The target is a DUF1788 domain-containing protein from Bacillaceae.

Target sequence: MLSEKMHKLKSMIFNDQLAWSRQAGVPFILIAIDETEQLYLLPKLEELQRDGDIQGYSVEIVNVEMLLYELLLKDENGDLSDIYEFEQEDFPEFQTEMQNTLFKLIYQWILEKSEQLGKNGRLLFTRVGSIASHFRLIQLLSKLENKVSIPLCFFIPGTVNSNQFIMLDDIDISGSRAFYL

Starting binder: SEELRREEKAEGKEAFEKYRDKRSELKEKKAKADGKEAEKVKNQLVEALMAFLKRLNEISKKYS

Computed backbone of the complex, before any changes:
């Protein structure tokens, strides 16, 4: 139930001890959101943000699709005006360059934002889609390890059964160093 | 094979051209729009970008 997930998440992140993070060695939480839960997610995140503000936490809700768009507009290599040269290359090289660009932009943004927010910052990521594949998400979390000390919470379309966290396309990400909800 | 690589490149080029054309149309529309309409067009630009990136991933999977 989404409400139970949100209640547990609130208890995990609205405190200064973050015991779960110290025990796991990472400040990452992955939350599985099915289709029915997706419809009510944003209102619940806005409620969580308000609750955080009352308790002295700076909670930021990040729409990853909008973020990528904005980052690409600011990056001269990303506004497609600069990718005419990639259009002339083989498709695998063009695809790889695009993925690397997106990865670098998101990685750097997270580092800067977490520093800007400070120790009371909490980041909630929504619309984590196929662009940040679970292999790219796993790589992103691995690279962020020991670089970020505030909770990063990723709301991911998918399901959890028994011992597995399965994204859309049946990709198992259970091996990531993260807490799973 | 060389034929599959040519097909893959052709699909990628078509996807890029469709996105480029859509982006140009929407950017012009956004420049003429007021606040609420400009925000709606911005969301359409985001959707167009996401559709393009999704199409690139589909092409990659198809020819992998």
């Amino acid at each position: 139930m989404l409400s139970e997930k949100m209640h547990k998440l609130k208890s995990m992140i609205f405190n200064d001890q973050l015991a779960w993070s110290r025990q796991a060695g990472v400040p990452f939480i992955l939350i599985a959101i099915d289709e029915t839960e997706q419809l009510y997610l944003l209102p619940k995140l806005e409620e969580l943000q308000r609750d955080g503000d009352i308790q002295g936490y700076s909670v930021e809700i990040v729409n990853v699709e909008m973020l990528l768009y904005e980052l690409l507009l600011k990056d001269e290599n990303g506004d497609l005006s600069d990718i005419y040269e990639f259009e002339q290359e083989d498709f695998p090289e063009f695809q790889t360059e695009m993925q690397n660009t997106l990865f670098k932009l998101i990685y750097q943004w997270i580092l800067e934002k977490s520093e800007q927010l400070g120790k009371n910052g909490r980041l909630l990521f929504t619309r984590v889609g196929s662009i940040a594949s679970h292999f790219r998400l796993i790589q992103l979390l691995s690279k962020l390890e020991n670089k970020v000390s505030i909770p990063l919470c990723f709301f991911i379309p998918g399901t959890v059964n028994s011992n597995q966290f399965i994204m859309l396309d049946d990709i198992d990400i259970s091996g990531s160093r993260a807490f799973y909800l | 094979s060389e034929e599959l690589r040519r097909e893959e490149k052709a699909e990628g080029k078509e996807a890029f051209e469709k996105y480029r054309d859509k982006r140009s149309e929407l950017k012009e529309k956004k420049a003429k729009a007021d606040g609420k309409e400009a925000e709606k067009v911005k969301n359409q630009l985001v959707e167009a970008l996401m559709a393009f990136l999704k199409r690139l991933n589909e092409i990659s999977k198809k020819y992998s």

All the structures and binding outcomes here are computer predictions, not measurements.

## Design 1: E8K

E8K makes the modelled interaction much weaker. The binder's Glu8, in the first helix, rests against the target's Phe91 and Pro92, and with lysine there is no reliable docked arrangement. Glu8 has no salt bridge to lose, so its contacts do not explain why reversing the charge costs so much.

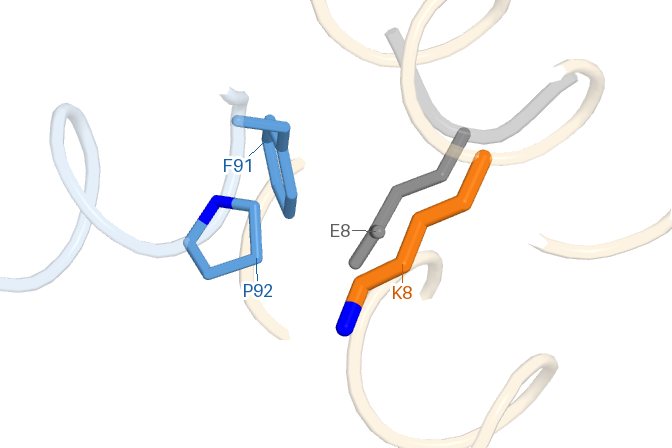
E8K beside target Phe91 and Pro92, with the old side chain in gray, the new one in orange and the target's residues in blue. Each close-up shows one of several predicted models, with close polar atoms joined by dashes; only those that persist from model to model count as bonds in the text.

## Design 2: K42W/L53I

With K42W/L53I, the modelled interaction weakens sharply. In the binder's second helix, Lys42 lies across the target's Met66 and Tyr69 and forms a salt bridge with Glu70, while Leu53 meets the target's Met98 and Leu102. The variant has no dependable pose. Tryptophan gives up the charge pairing and isoleucine moves a branch closer to the backbone, and either could be responsible.

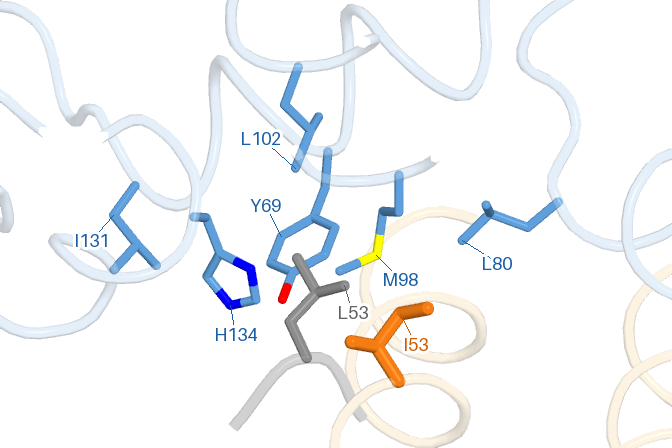
L53I among target residues including Met98, Leu102 and His134.

## Design 3: I59Y

The modelled interaction is far weaker with I59Y. Ile59, late in the binder's second helix, sits against the target's Phe91. A tyrosine might in principle stack on that ring, but the binder cannot be placed with confidence. This spot may favor a compact hydrophobic side chain.

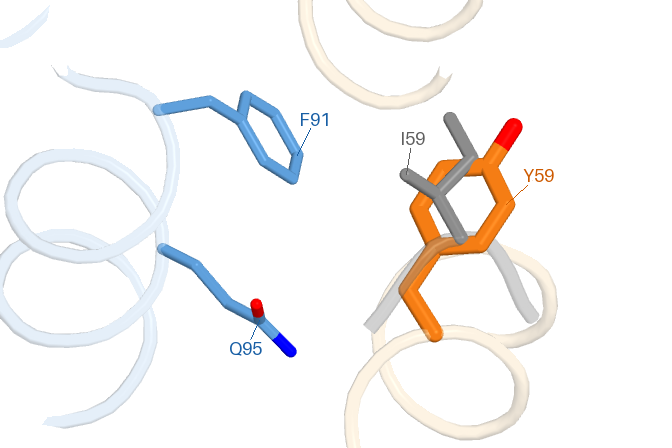
I59Y near target Phe91 and Gln95.

## Design 4: E8W/I59K

E8W/I59K greatly weakens the modelled interaction, and no convincing pose emerges. Both original residues touch the target's Phe91, one from each binder helix. Adding a bulky ring at one and a charge at the other plausibly disrupts that shared packing, though the two effects cannot be separated.

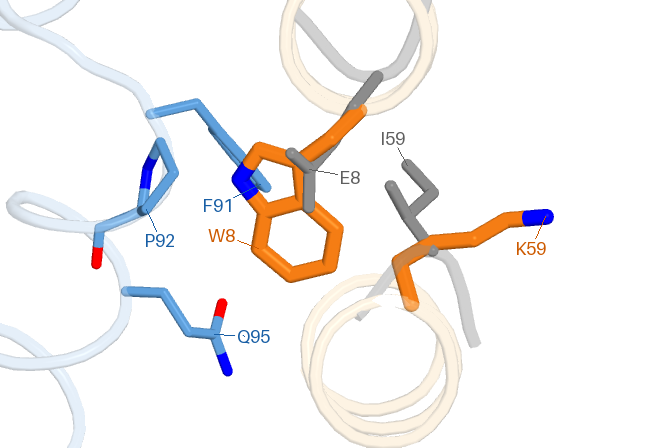
E8W/I59K around target Phe91, Pro92 and Gln95.

## Design 5: K9S

K9S gives a weaker modelled interaction. Lys9, in the binder's first helix, only grazes the target's Glu87, Gln88, Glu89 and Phe91. Serine makes closer contacts, touching the target's Asp90 and hydrogen bonding to the Phe91 backbone, yet these do not pay off. A positive charge near this acidic loop may be worth more. The starting sequence remains the working design.

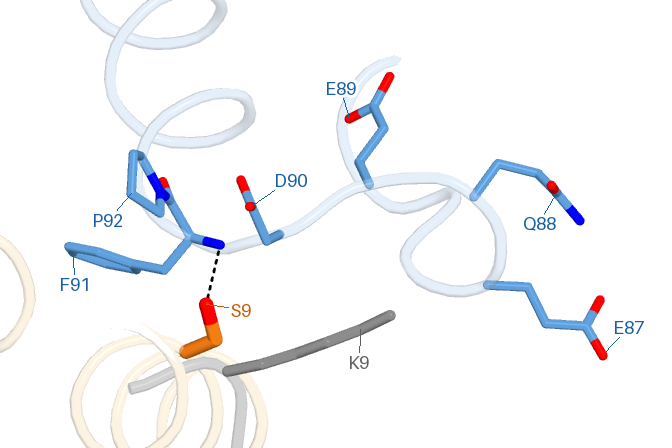
K9S beside the target stretch from Glu87 to Pro92.

## Design 6: Y19F

Y19F strengthens the modelled interaction. Without its hydroxyl, this first-helix ring trades contact with the target's Leu80 for Leu73. The binder's Arg23 also comes to lie against Leu73 and hydrogen bonds to its backbone, and the binder's Leu49 reaches the target's Leu68. A wholly nonpolar ring probably suits this leucine-rich surface better. Y19F enters the working design.

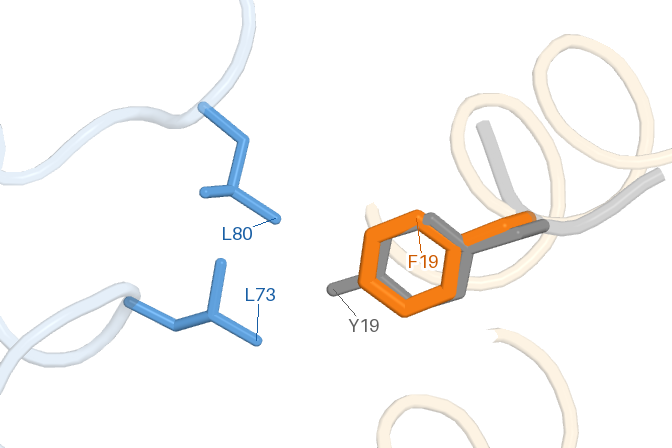
Y19F with target Leu73 and Leu80.

## Design 7: E8Q/F16I

After E8Q/F16I, the modelled interaction is much weaker. Gln8 keeps the target's Phe91 but loses Pro92. Phe16, in the binder's first helix, had rested on the target's Tyr84 and Phe86, whereas isoleucine meets Phe94 instead.

New hydrogen bonds join binder Arg20 to the target's Tyr84 backbone and the binder's Leu56 backbone to target Gln95. However, the binder loses Arg23's hydrogen bond to Leu73, Asn57's to Gln95 and Lys42's salt bridge with Glu70. Loss of the aromatic packing is a plausible cause, but E8Q may contribute too.

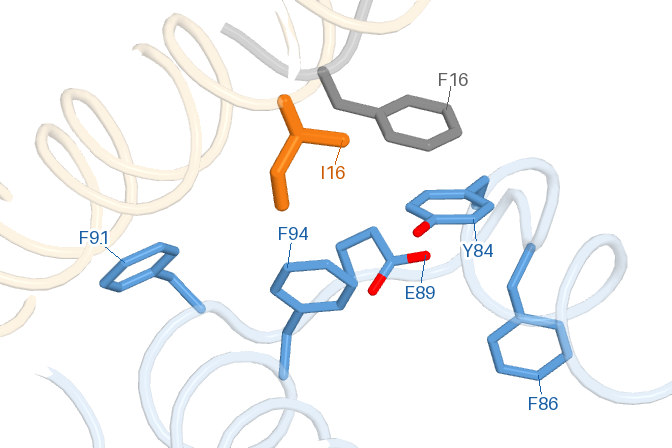
F16I among target residues including Tyr84, Phe86 and Phe94.

## Design 8: F16V/I59R

F16V/I59R leaves the modelled interaction far weaker, with no trustworthy pose. Valine offers much less surface to the target's Tyr84 and Phe86, and arginine replaces the hydrophobic contact on its Phe91 with a long, charged chain. Both positions have fared badly before, and either could account for the result.

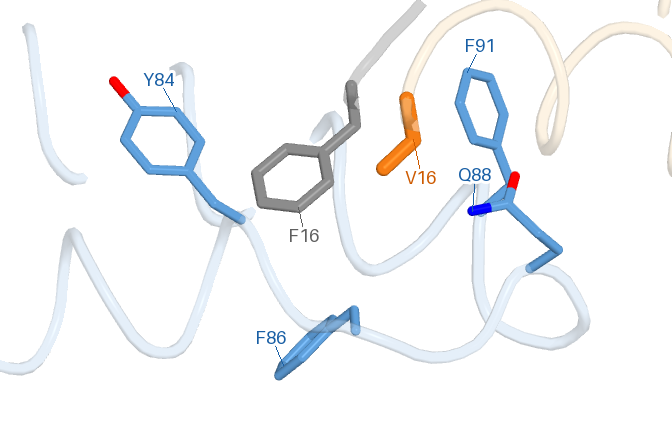
F16V near target Tyr84, Phe86, Gln88 and Phe91.

## Design 9: N43Q

The modelled interaction is essentially unchanged by N43Q. Asn43, in the binder's second helix, only brushes the target's Met66, and the longer glutamine does the same. The position appears peripheral, and the working design keeps asparagine.

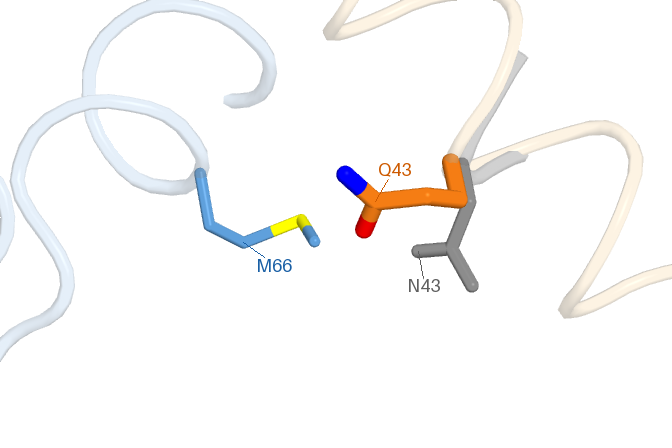
N43Q beside target Met66.

## Design 10: K13E/L53F

K13E/L53F brings a steep drop in the strength of the modelled interaction, and the docking becomes uncertain. The binder's Lys13 had leaned on the target's Phe86. Its Leu53 had nestled against the target's Met98, Leu102 and His134, with a backbone hydrogen bond to that histidine. Phenylalanine may crowd this site, or glutamate may be repelled by the acidic loop around Phe86.

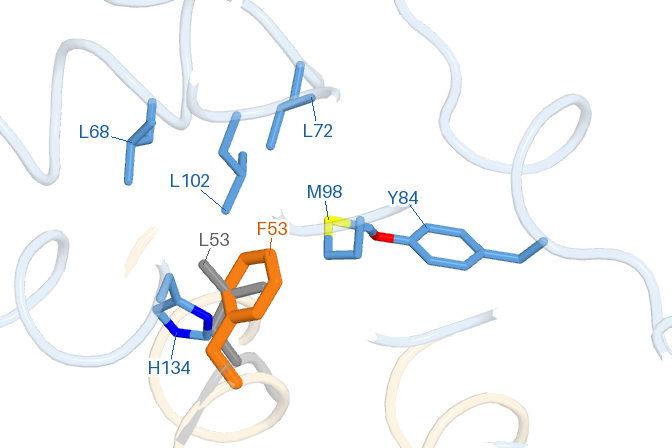
L53F, laid onto the earlier design's pose, among target residues including Met98, Leu102 and His134.

## Design 11: K42Y/E47D

With K42Y/E47D, the modelled interaction gets stronger. Tyr42 keeps the lysine's contacts with the target's Met66 and Tyr69, and in place of the salt bridge it both lies against Glu70 and hydrogen bonds to it. The binder's Glu47 had no consistent partner, while Asp47 sits near the target's Glu65, an unpromising pairing of like charges.

The gain comes despite binder Phe19 losing its contact with Leu73, Arg23 its hydrogen bond there, and Leu49 its contact with Leu68. Tyrosine's combination of ring and hydroxyl is the likelier explanation, although neither mutation is tested alone. Both join the working design.

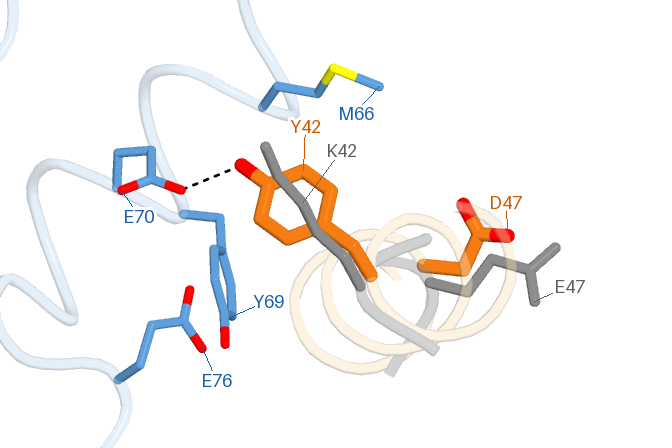
K42Y/E47D with target Met66, Tyr69, Glu70 and Glu76.

## Design 12: V46L

V46L weakens the modelled interaction severely. Val46, a turn along the binder's second helix from Tyr42, fits against the target's Glu65, Met66 and Tyr69. Leucine is only one carbon larger, yet no reliable pose is found, which suggests there is little room between the helices here.

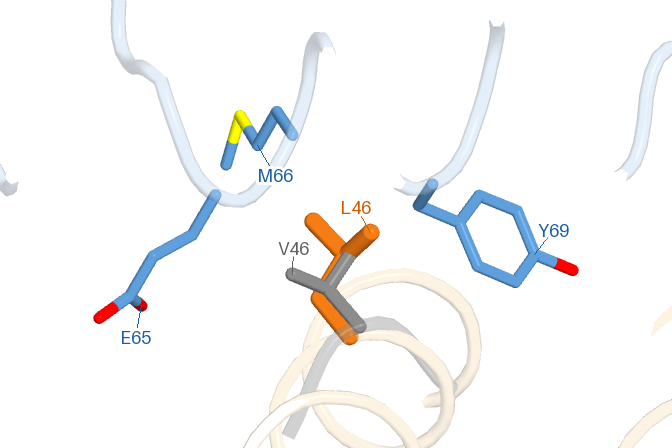
V46L, laid onto the earlier design's pose, against target Glu65, Met66 and Tyr69.

## Design 13: V46M

V46M also makes the modelled interaction much weaker and leaves the binder's placement unresolved. Methionine is unbranched and flexible, but still reaches farther than valine. Taken with the leucine result, this points to a short side chain as the best fit against the target's Glu65, Met66 and Tyr69.

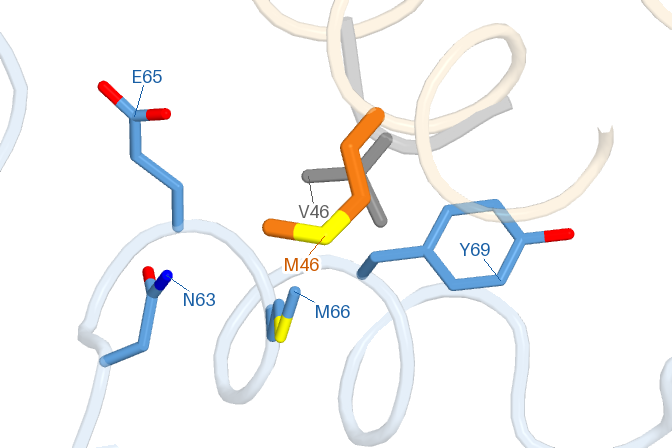
V46M, laid onto the earlier design's pose, near target Asn63, Glu65, Met66 and Tyr69.

## Design 14: L45F

Under L45F, the modelled interaction becomes far weaker. Leu45, in the binder's second helix, contacts the target's Tyr69. Phenylalanine adds Leu72 and Leu73, but the binder shifts. Its Lys9, Lys13 and Phe16 gain contacts with the target's Glu87, Phe86 and Phe94, respectively. Meanwhile its Glu8 leaves Pro92, Val46 leaves Met66, and Tyr42 loses the hydrogen bond to Glu70. The larger ring seems to win local packing at the expense of the overall fit.

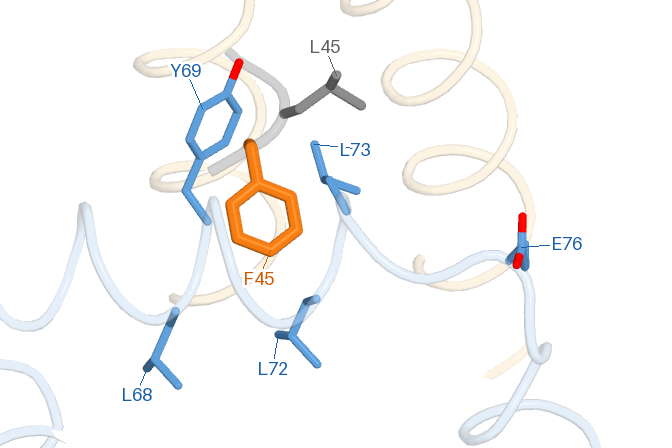
L45F among target residues including Tyr69, Leu72 and Leu73.

## Design 15: R23H

R23H yields a stronger modelled interaction. In the working design, the first helix's Arg23 touches the target's Leu73 and hydrogen bonds to the Gly78 backbone. Histidine instead sits against the target's Tyr69 and Leu80 and hydrogen bonds to Tyr69. Farther along, binder Lys13 and Phe16 gain contact with the target's Phe86, and Lys9 hydrogen bonds to its backbone. The compact polar ring may let the whole helix seat better. R23H is carried forward.

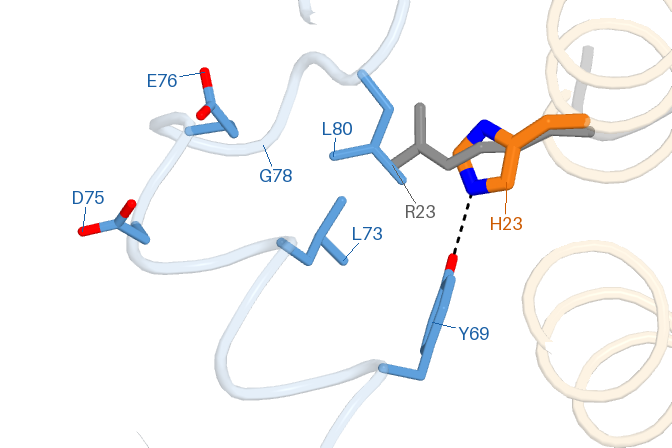
R23H among target residues including Tyr69, Leu73, Gly78 and Leu80.

## Design 16: F19V/H23M

The modelled interaction weakens drastically with F19V/H23M, and no credible pose remains. The binder's Phe19 and His23 had both covered the target's Leu80. Valine has less reach, and methionine cannot reproduce histidine's hydrogen bond to the target's Tyr69. Either loss could matter, and the working design keeps both rings.

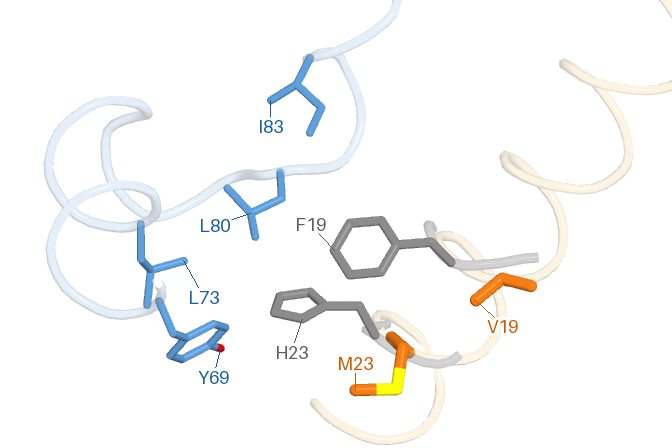
F19V/H23M, laid onto the earlier design's pose, near target Tyr69, Leu73, Leu80 and Ile83.

## What the predictions favor

The best design carries Y19F/R23H/K42Y/E47D. Its modelled interaction is much stronger than the starting binder's, and its interface is predicted with confidence.

Final binder: SEELRREEKAEGKEAFEKFRDKHSELKEKKAKADGKEAEKVYNQLVDALMAFLKRLNEISKKYS

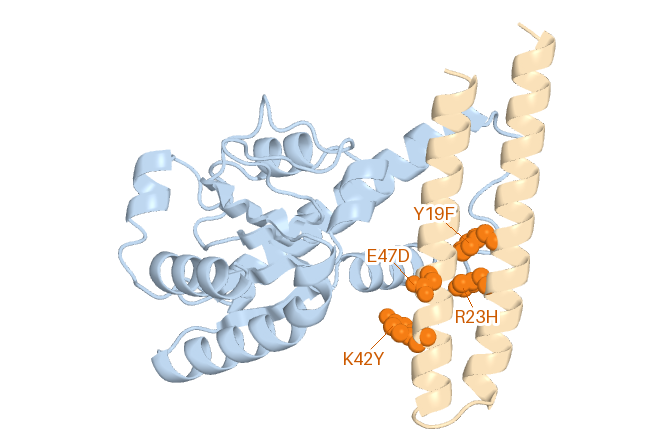
The final complex, with the target in pale blue, the binder in pale orange and the side chains that differ from the start as orange spheres.

The predictions favor a close fit around the target's Tyr69. The binder's second helix supplies leucine at 45 and a small valine at 46, with tyrosine at 42 also hydrogen bonding to the target's Glu70. From the first helix, histidine at 23 both packs and hydrogen bonds, beside a nonpolar ring at 19 that covers the target's Leu80.

The target's aromatic residues anchor the rest. Binder Phe16 lies on Tyr84 and Phe86, and Glu8 and Ile59 flank Phe91. Lysine is preferred at binder position 9, where it ends up forming a salt bridge with the target's Asp90. Binder Leu53 fits against Met98, Leu102 and His134, although the preferences at 16 and 53 rest only on paired mutations. Binder Leu49, Phe52 and Leu56 add hydrophobic packing and Asn57 adds hydrogen bonds, but these are untested.

The predictions argue against larger side chains at 45, 46 and 59, against lysine at 8, and, less directly, against replacing the rings at 16 and 19 with small branched residues. They favor modest changes that improve local chemistry while preserving the fit of both helices, since extra contacts alone do not ensure stronger predicted binding.